The target was an L,D-transpeptidase-like protein from Bacteroidota, possibly a single domain of it. Its site combined an exposed strand, a short helical segment and several tryptophan-bearing loops.

Target sequence: MPDLTLKVKEAKEFINKNALNDDFCILIDLGIHSGRKRFFVWDFKKNQVIDEFLVGHGCGDNQWSADNSKENPTFSNEVDSHRSSLGKYKLGKRGFSNWGVNINYIMHGLEKTNSNAVERIIVFHSWEAVSDEEIYPAGTPEGWGCPTISNKSFLALDPMIKNSQKPVLMWIYSSKTDEI

Starting minibinder, 71 residues: GKKKYEAELKVNSADIKGVIKYKVMVLVRDEDGRIVGSVVLRLTEEEYKKMKKSGEFERIKEELLEEEENQ

A model of the two together, with the target as the first chain:
């Protein structure tokens, strides 16, 4: 388990300033190898991680659905980059997707580094190719930049997001580069 | 009075090792610009062309608009 102390403190401050959901948040560290759990659900009342999942990142110039970048993805806010965008997002409208469990959440980028998320059609959804269990040293299949978790993981998390009265923070960062 | 909603279609495509894929979003915004409905489809080139020719994206827009108007 990585030390999330500083991220949690910053997330709480951001949540309070922006009137986001303050029961829990989602922290995704793309500096961790993609075959290890790196999607963390932080419960503010319990002051602990309550769930952790594998999550896919954008393939960039590599083969779609392969695992070539693993812990060394590159990032971009540009349309057609096929890269994940670092930064804080708020999860928006729950809608239909033809992949996974047929549910997605719109992702609204709240920073300069991820401001194009809606234009790039970056959404949070599930995919059956993503494992429930760690697969290291193999990596999670890489997509077009959408954060993607397993079907089981998504179904476990969905009720918490769906029933939230305020938008949920999803913060995508990389501890390997210490960049936002 | 009834709230006014607008639907829009966003399309992104990519050539992934000679295979063209499409990511399509049909979304509905309220009068404040907030997204209140969405459908996201990941399609092959063949699927995209078939749906475009048949008017399926327009049907999805109409369905999403109707859902929001009947809330």
């Amino acid at each position: 388990m990585p030390d999330l102390t500083l991220k949690v403190k910053e997330a709480k401050e951001f949540i309070n300033k922006n009137a986001l959901n303050d029961d829990f948040c989602i922290l995704i560290d793309l500096g961790i190898h993609s075959g290890r759990k790196r999607f963390f659900v932080w419960d503010f009342k319990k002051n602990q991680v309550i769930d952790e999942f594998l999550v896919g990142h954008g393939c960039g110039d590599n083969q779609w659905s392969a695992d070539n970048s693993k812990e060394n993805p590159t990032f971009s806010n540009e349309v057609d980059s096929h890269r994940s965008s670092l930064g804080k997002y708020k999860l928006g409208k729950r809608g239909f997707s033809n992949w996974g469990v047929n549910i997605n959440y719109i992702m609204h980028g709240l920073e300069k580094t991820n401001s194009n998320a809606v234009e790039r059609i970056i959404v949070f959804h599930s995919w059956e190719a993503v494992s429930d269990e760690e697969i290291y040293p193999a990596g999670t299949p890489e997509g077009w930049g959408c954060p993607t978790i397993s079907n089981k993981s998504f179904l476990a998390l969905d009720p918490m997001i769906k029933n939230s009265q305020k938008p949920v923070l999803m913060w995508i960062y990389s501890s390997k580069t210490d960049e936002i | 009075g009834k709230k006014k909603y607008e639907a829009e279609l966003k399309v992104n495509s990519a050539d992934i090792k000679g295979v063209i894929k499409y990511k399509v979003m049909v979304l509905v915004r309220d009068e404040d610009g907030r997204i209140v409905g969405s459908v996201v489809l990941r399609l092959t080139e063949e699927e995209y062309k078939k749906m475009k020719k048949s008017g399926e994206f327009e049907r999805i827009k109409e369905e999403l608009l109707e859902e929001e108007e009947n809330q």

Nothing was measured experimentally; all structures and binding effects were computational predictions.

At the start, the binder's third strand paired with the target through backbone hydrogen bonds to Lys93, Phe96 and Asn98. Side chains from its first two strands covered target Ile121 and reached target Trp64 and Trp144. Each mutant was built on, and compared with, the best design so far, called the baseline.

The mutant containing Ser38Tyr and Arg42Ile was predicted to bind with about unchanged tightness and was not kept. Binder Tyr38 gained packing and hydrogen bonds around target Lys93, Gly95, Asn104 and Ile106, but lost serine's backbone pairing with target Phe96. Binder Ile42 still met target Asn98 and Trp99, without arginine's hydrogen bond to His125. Gains and losses may have cancelled.

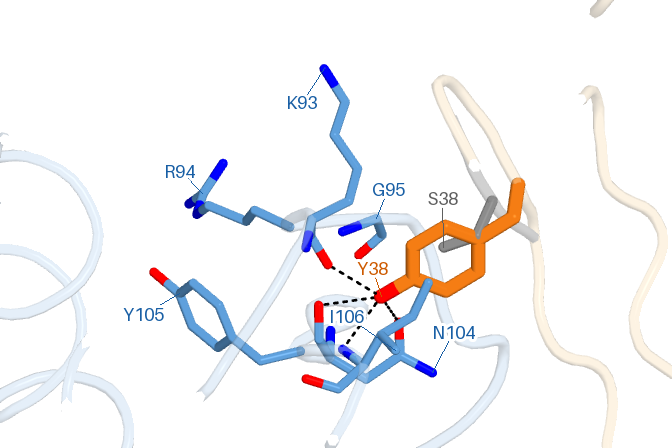
Ser38Tyr beside target Lys93, Gly95, Asn104 and Ile106, with the old side chain gray, the new one orange and target residues blue. The close-ups each come from a single predicted structure, whose polar contacts are dashed; only those that persist from model to model count as bonds in the text.

For Lys23Ala with Ser38Asp, predicted affinity was far lower than the baseline's, and the mutant could not be placed reliably on the target. Binder Lys23 had lain against target Ile121 and Trp144 and hydrogen-bonded to the backbone of Arg120 and Ile121. Alanine lacked that reach and amino group, while Asp38 may have buried a charge beside the paired strands. Either could have been responsible.

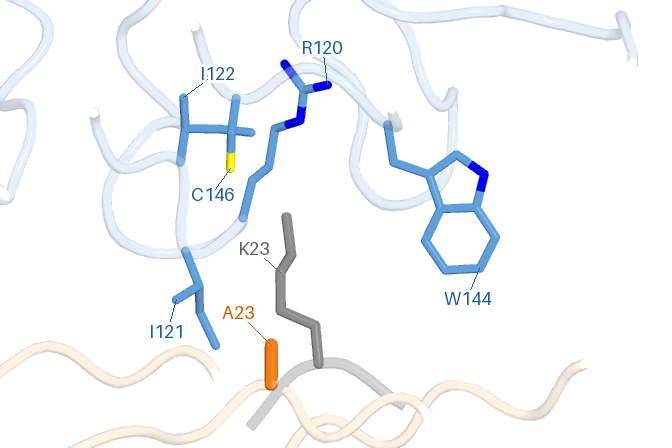
Lys23Ala with target Arg120, Ile121 and Trp144.

Asn12Trp with Ser38Met was flagged as probably binding far more loosely than the baseline. No dependable complex emerged to explain why. Binder Asn12 had rested on target Ile121 and binder Ser38 had paired with target Phe96, so larger side chains may have crowded either spot.

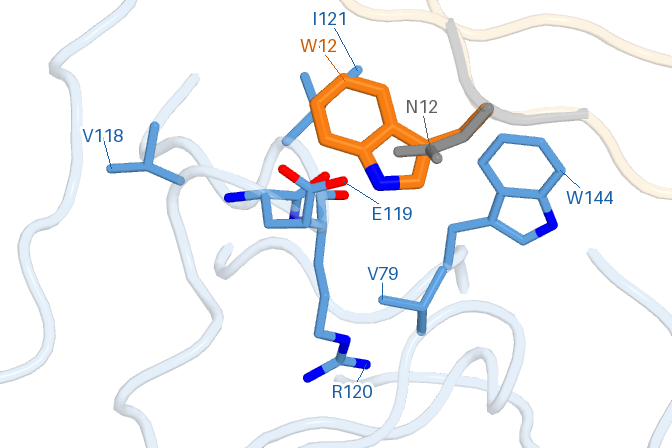
Asn12Trp, laid onto the earlier design's pose, near target Val79, Arg120, Ile121 and Trp144.

For Leu27Lys with Leu41Glu, computed binding was far lower, and the bound arrangement was uncertain. Binder Leu27 had only grazed target Val118, while binder Leu41 had leaned on target Asn98. Charges in place of these leucines might have disturbed the interface or the binder's own packing.

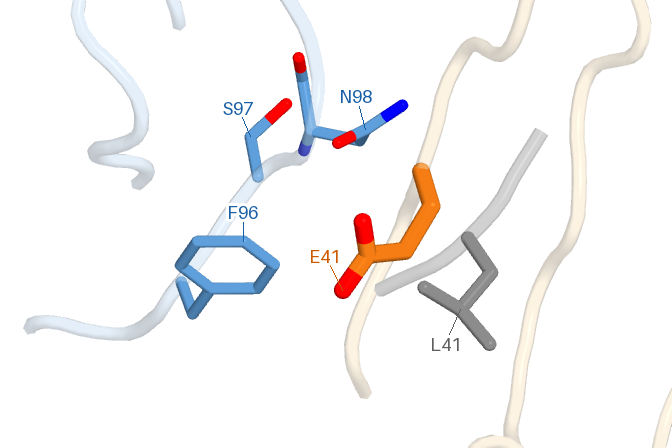
Leu41Glu alongside target Phe96, Ser97 and Asn98.

Ala14Gly with Lys21His appeared beneficial to predicted binding, and this mutant became the baseline. Ala14, on the binder's first strand, had pressed against target Trp144, and Lys21, on its second, against target Trp64 and Trp144. Gly14 only brushed target His82 and Trp144, and His21 only Trp144. These lighter contacts did not explain the gain, though relief of crowding or removal of a charge near the rings was possible. Neither mutation was tested alone.

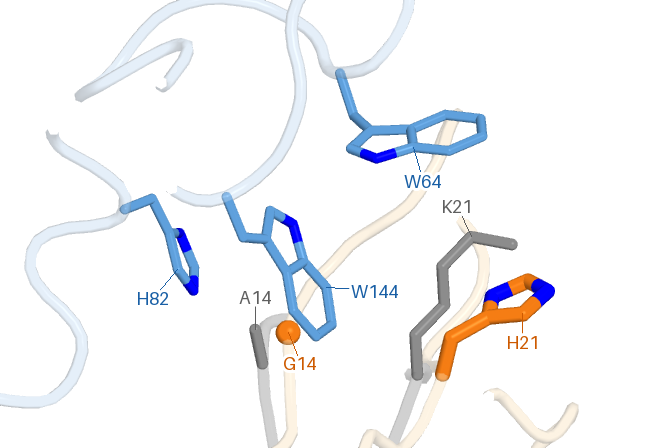
Ala14Gly and Lys21His with target Trp64, His82 and Trp144.

The Asn12Tyr and Val24Phe mutant, modelled against the target, showed a large loss in affinity and no trustworthy placement. Binder Asn12 had sat against target Ile121, which binder Val24 scarcely reached. As with tryptophan, a ring at position 12 may have been too bulky, although Phe24 could instead have strained the binder's fold.

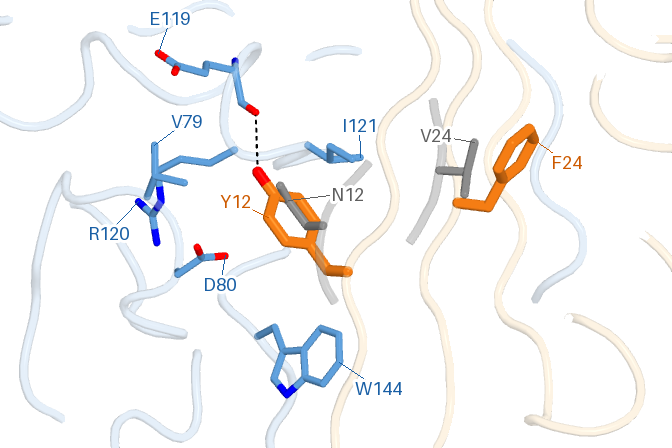
Asn12Tyr and Val24Phe with target Glu119, Arg120, Ile121 and Trp144.

The sequence containing Met25Leu was predicted to bind about as tightly as the baseline, so methionine stayed. From the binder's second strand, both side chains contacted target Ile106 and Ile121, suggesting that this nonpolar patch accepted either shape.

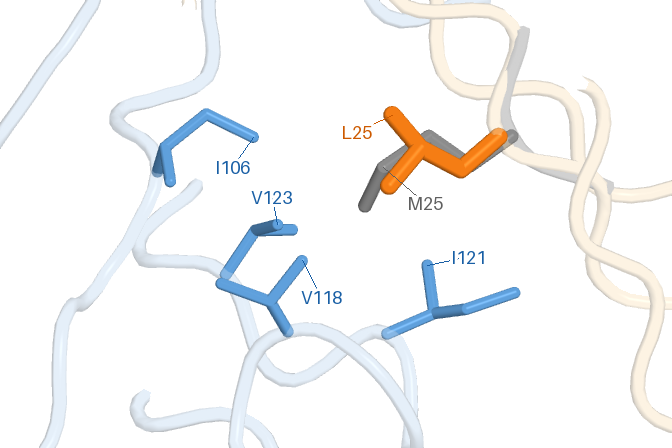
Met25Leu facing target Ile106, Val118, Ile121 and Val123.

With Arg42Met, predicted affinity was higher than the baseline's, and the mutation was carried forward. Binder Met42 kept the backbone hydrogen bond to target Asn98 and the packing against Trp99, gave up arginine's contacts with target His125, and reached target Trp144. A flexible, uncharged side chain probably suited the space between these tryptophans. Elsewhere, binder Asn12 gained a hydrogen bond to the backbone of target Glu119.

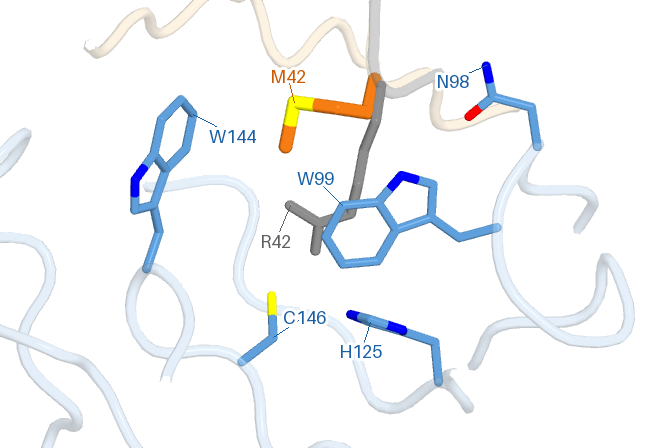
Arg42Met among target Asn98, Trp99, His125 and Trp144.

Met25Leu, tried on the new baseline, was flagged as probably indistinguishable from it in predicted binding and was not adopted. Here binder Met25 contacted target Ile121, and leucine added target Ile106, while binder Val40 picked up target Asn104 and Val123. The extra contacts brought no evident benefit.

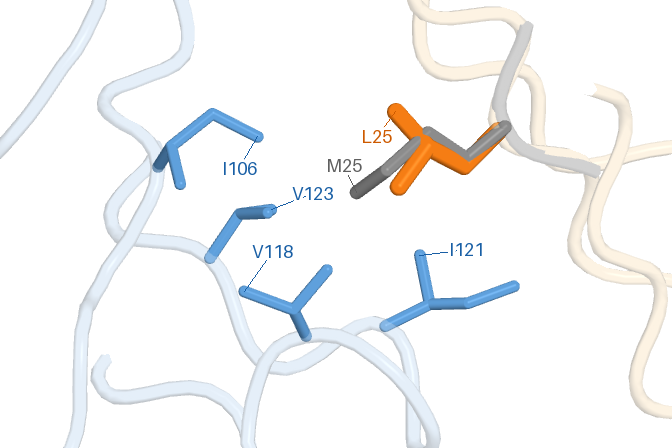
Met25Leu near target Ile106, Val118, Ile121 and Val123.

For Leu27Ala with Val39Ala, predicted binding was lower. Binder Ala27 lost leucine's marginal contact with target Val118, while binder Ala39 still met target Phe96. Binder Lys10 lost target Val118 and its salt bridge to Glu119, and binder Ile35 lost target Ile106, although binder Lys23 gained a hydrogen bond to the target Arg120 backbone. The larger side chains may have held their neighbours in position.

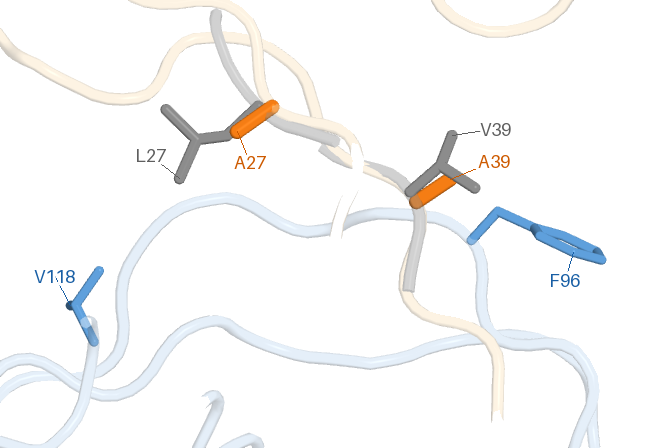
Val39Ala and Leu27Ala with target Phe96 and Val118.

Leu41Met with Met42Ile appeared detrimental to modelled binding. Binder Met41 rested on target Asn98 as leucine had. Binder Ile42 retained target Asn98 and Trp99 but no longer reached Trp144. Its shorter, branched side chain was a plausible cause, though an effect of Met41 could not be excluded.

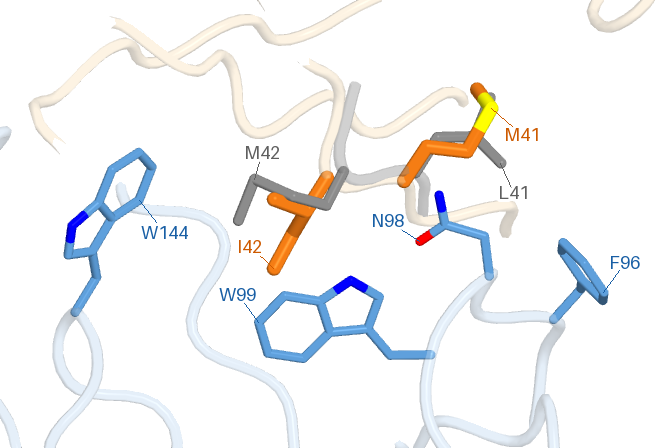
Met42Ile and Leu41Met with target Phe96, Asn98, Trp99 and Trp144.

The Gly14Ala and Met42Arg mutant, which restored two starting residues, showed a computed loss in affinity. Binder Ala14 made fuller contact with target His82 and Trp144, but Arg42 lost methionine's contact with that tryptophan, and binder Asn12 lost its hydrogen bonds to the backbone of target Glu119 and Arg120. This agreed with the earlier preference for Met42, leaving the separate value of glycine unresolved.

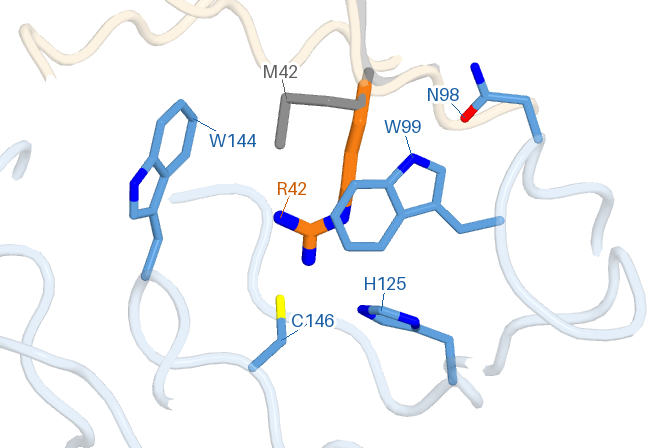
Met42Arg among target Asn98, Trp99, His125 and Trp144.

The sequence containing Ile35Phe and Leu41Gln was predicted to bind far more loosely. Phe35, in a binder loop, kept target Ile106 and Val118 and added His108, and binder Gln41 still lay against target Asn98. Binder Asn12 again lost its hydrogen bonds to the target backbone. The local contacts did not account for so large a drop; the ring may have shifted the binder, or position 41 may have needed a nonpolar residue.

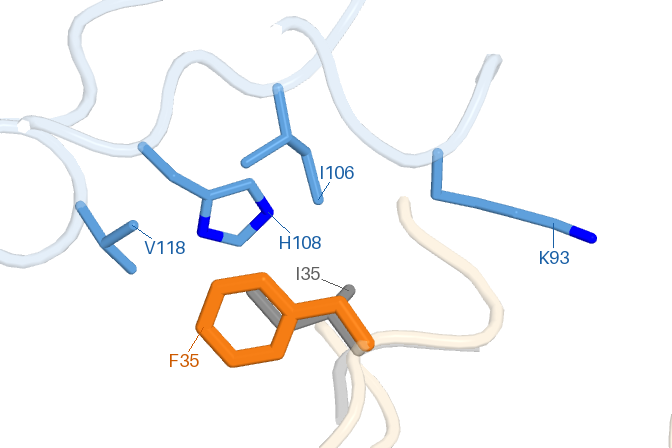
Ile35Phe beside target Lys93, Ile106, His108 and Val118.

For Asn12Val with Ser38Asn, predicted affinity was higher than the baseline's, and both mutations were kept. Binder Val12 traded hydrogen bonds to the backbone of target Glu119 and Arg120 for packing against Arg120, while staying on Ile121. Binder Ser38 by then simply rested against target Ile106. Asparagine kept that contact, hydrogen-bonded to target Asn104 and the Lys93 backbone, and restored backbone pairing with Phe96. Binder Ser13 also gained a backbone hydrogen bond to target His82. A small amide plausibly suited the polar groups along the target strand, and valine the binder's own strand, but their contributions were not separated.

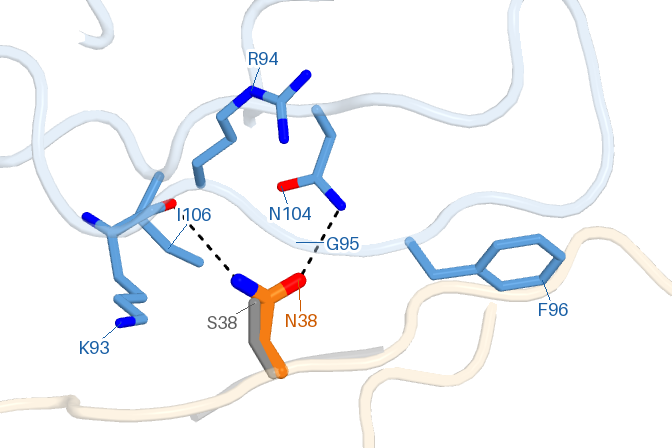
Ser38Asn with target Lys93, Phe96, Asn104 and Ile106.

Lys10Leu was flagged as probably matching the baseline in predicted affinity, and lysine stayed. On the binder's first strand, leucine preserved the packing against target Val118 and Ile121 but lost the salt bridge to target Glu119. That ion pair may have added little, or leucine's nonpolar surface may have compensated.

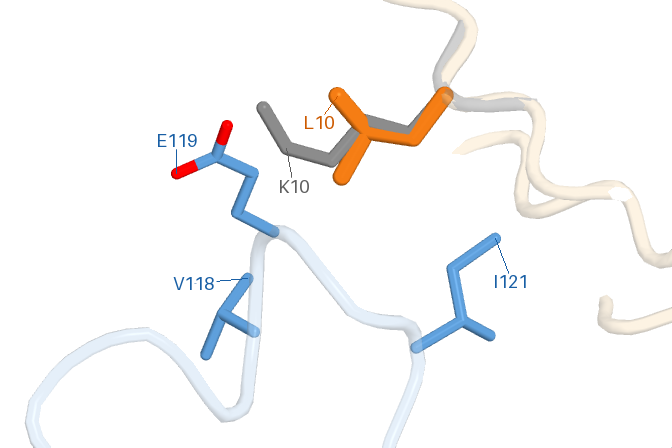
Lys10Leu next to target Val118, Glu119 and Ile121.

For Ile60Leu, computed binding was about steady, and the baseline was unchanged. The position lay in the binder's second helix, where neither side chain made lasting contact with the target, consistent with a neutral swap.

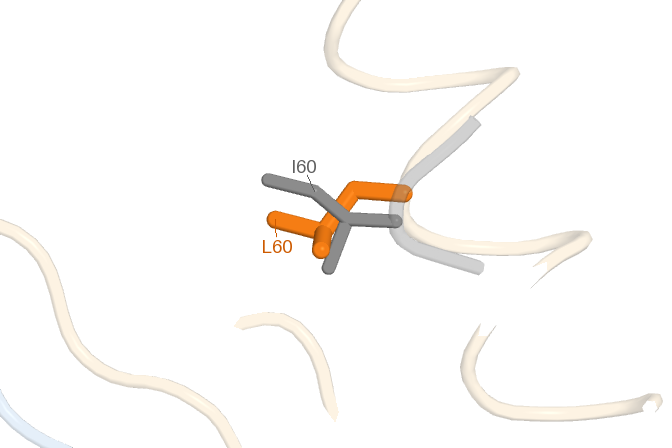
Ile60Leu, with no target residue close enough to be drawn.

The best design carried Asn12Val, Ala14Gly, Lys21His, Ser38Asn and Arg42Met. It was predicted to bind far better than the start, with a confidently modelled interface.

Final sequence: GKKKYEAELKVVSGDIKGVIHYKVMVLVRDEDGRIVGNVVLMLTEEEYKKMKKSGEFERIKEELLEEEENQ

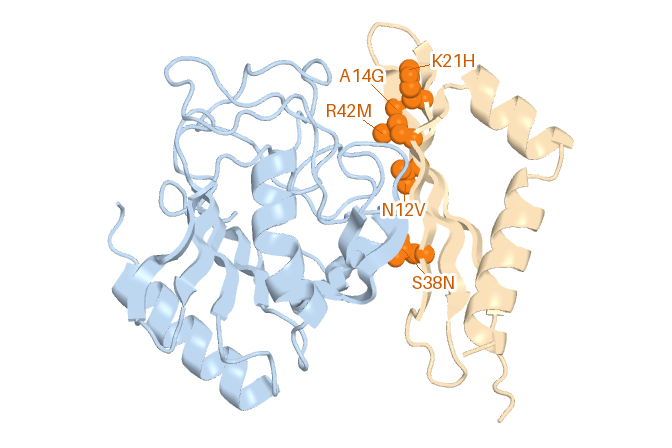
The whole final complex, with the target pale blue, the binder pale orange and side chains that differ from the start as orange spheres.

Overall, the predictions favored a binder whose residues 36 to 42 formed a strand with backbone hydrogen bonds to target Lys93, Phe96 and Asn98. The clearest side-chain preference was at binder position 42, for a long, flexible, nonpolar methionine spanning target Trp99 and Trp144. A compact hydrogen-bonding asparagine at 38 was favored together with a small valine at 12, as was glycine at 14 together with histidine at 21. Nonpolar binder residues Met25, Ile35 and Val40 covered the patch formed by target Ile106, Val118 and Ile121, binder Ile16 met target Trp64 and Trp144, and the long binder Lys23 reached the target backbone at Ile121. Leucine was tolerated at binder positions 10, 25 and 60.

The predictions disfavored mutants with aromatic rings at binder positions 12, 24 or 35, alanine at 23, 27 or 39, lysine at 27, aspartate or methionine at 38, or any tested replacement of Leu41. All of these came from paired mutations, so individual blame remained uncertain. Added contacts alone did not reliably improve predicted binding.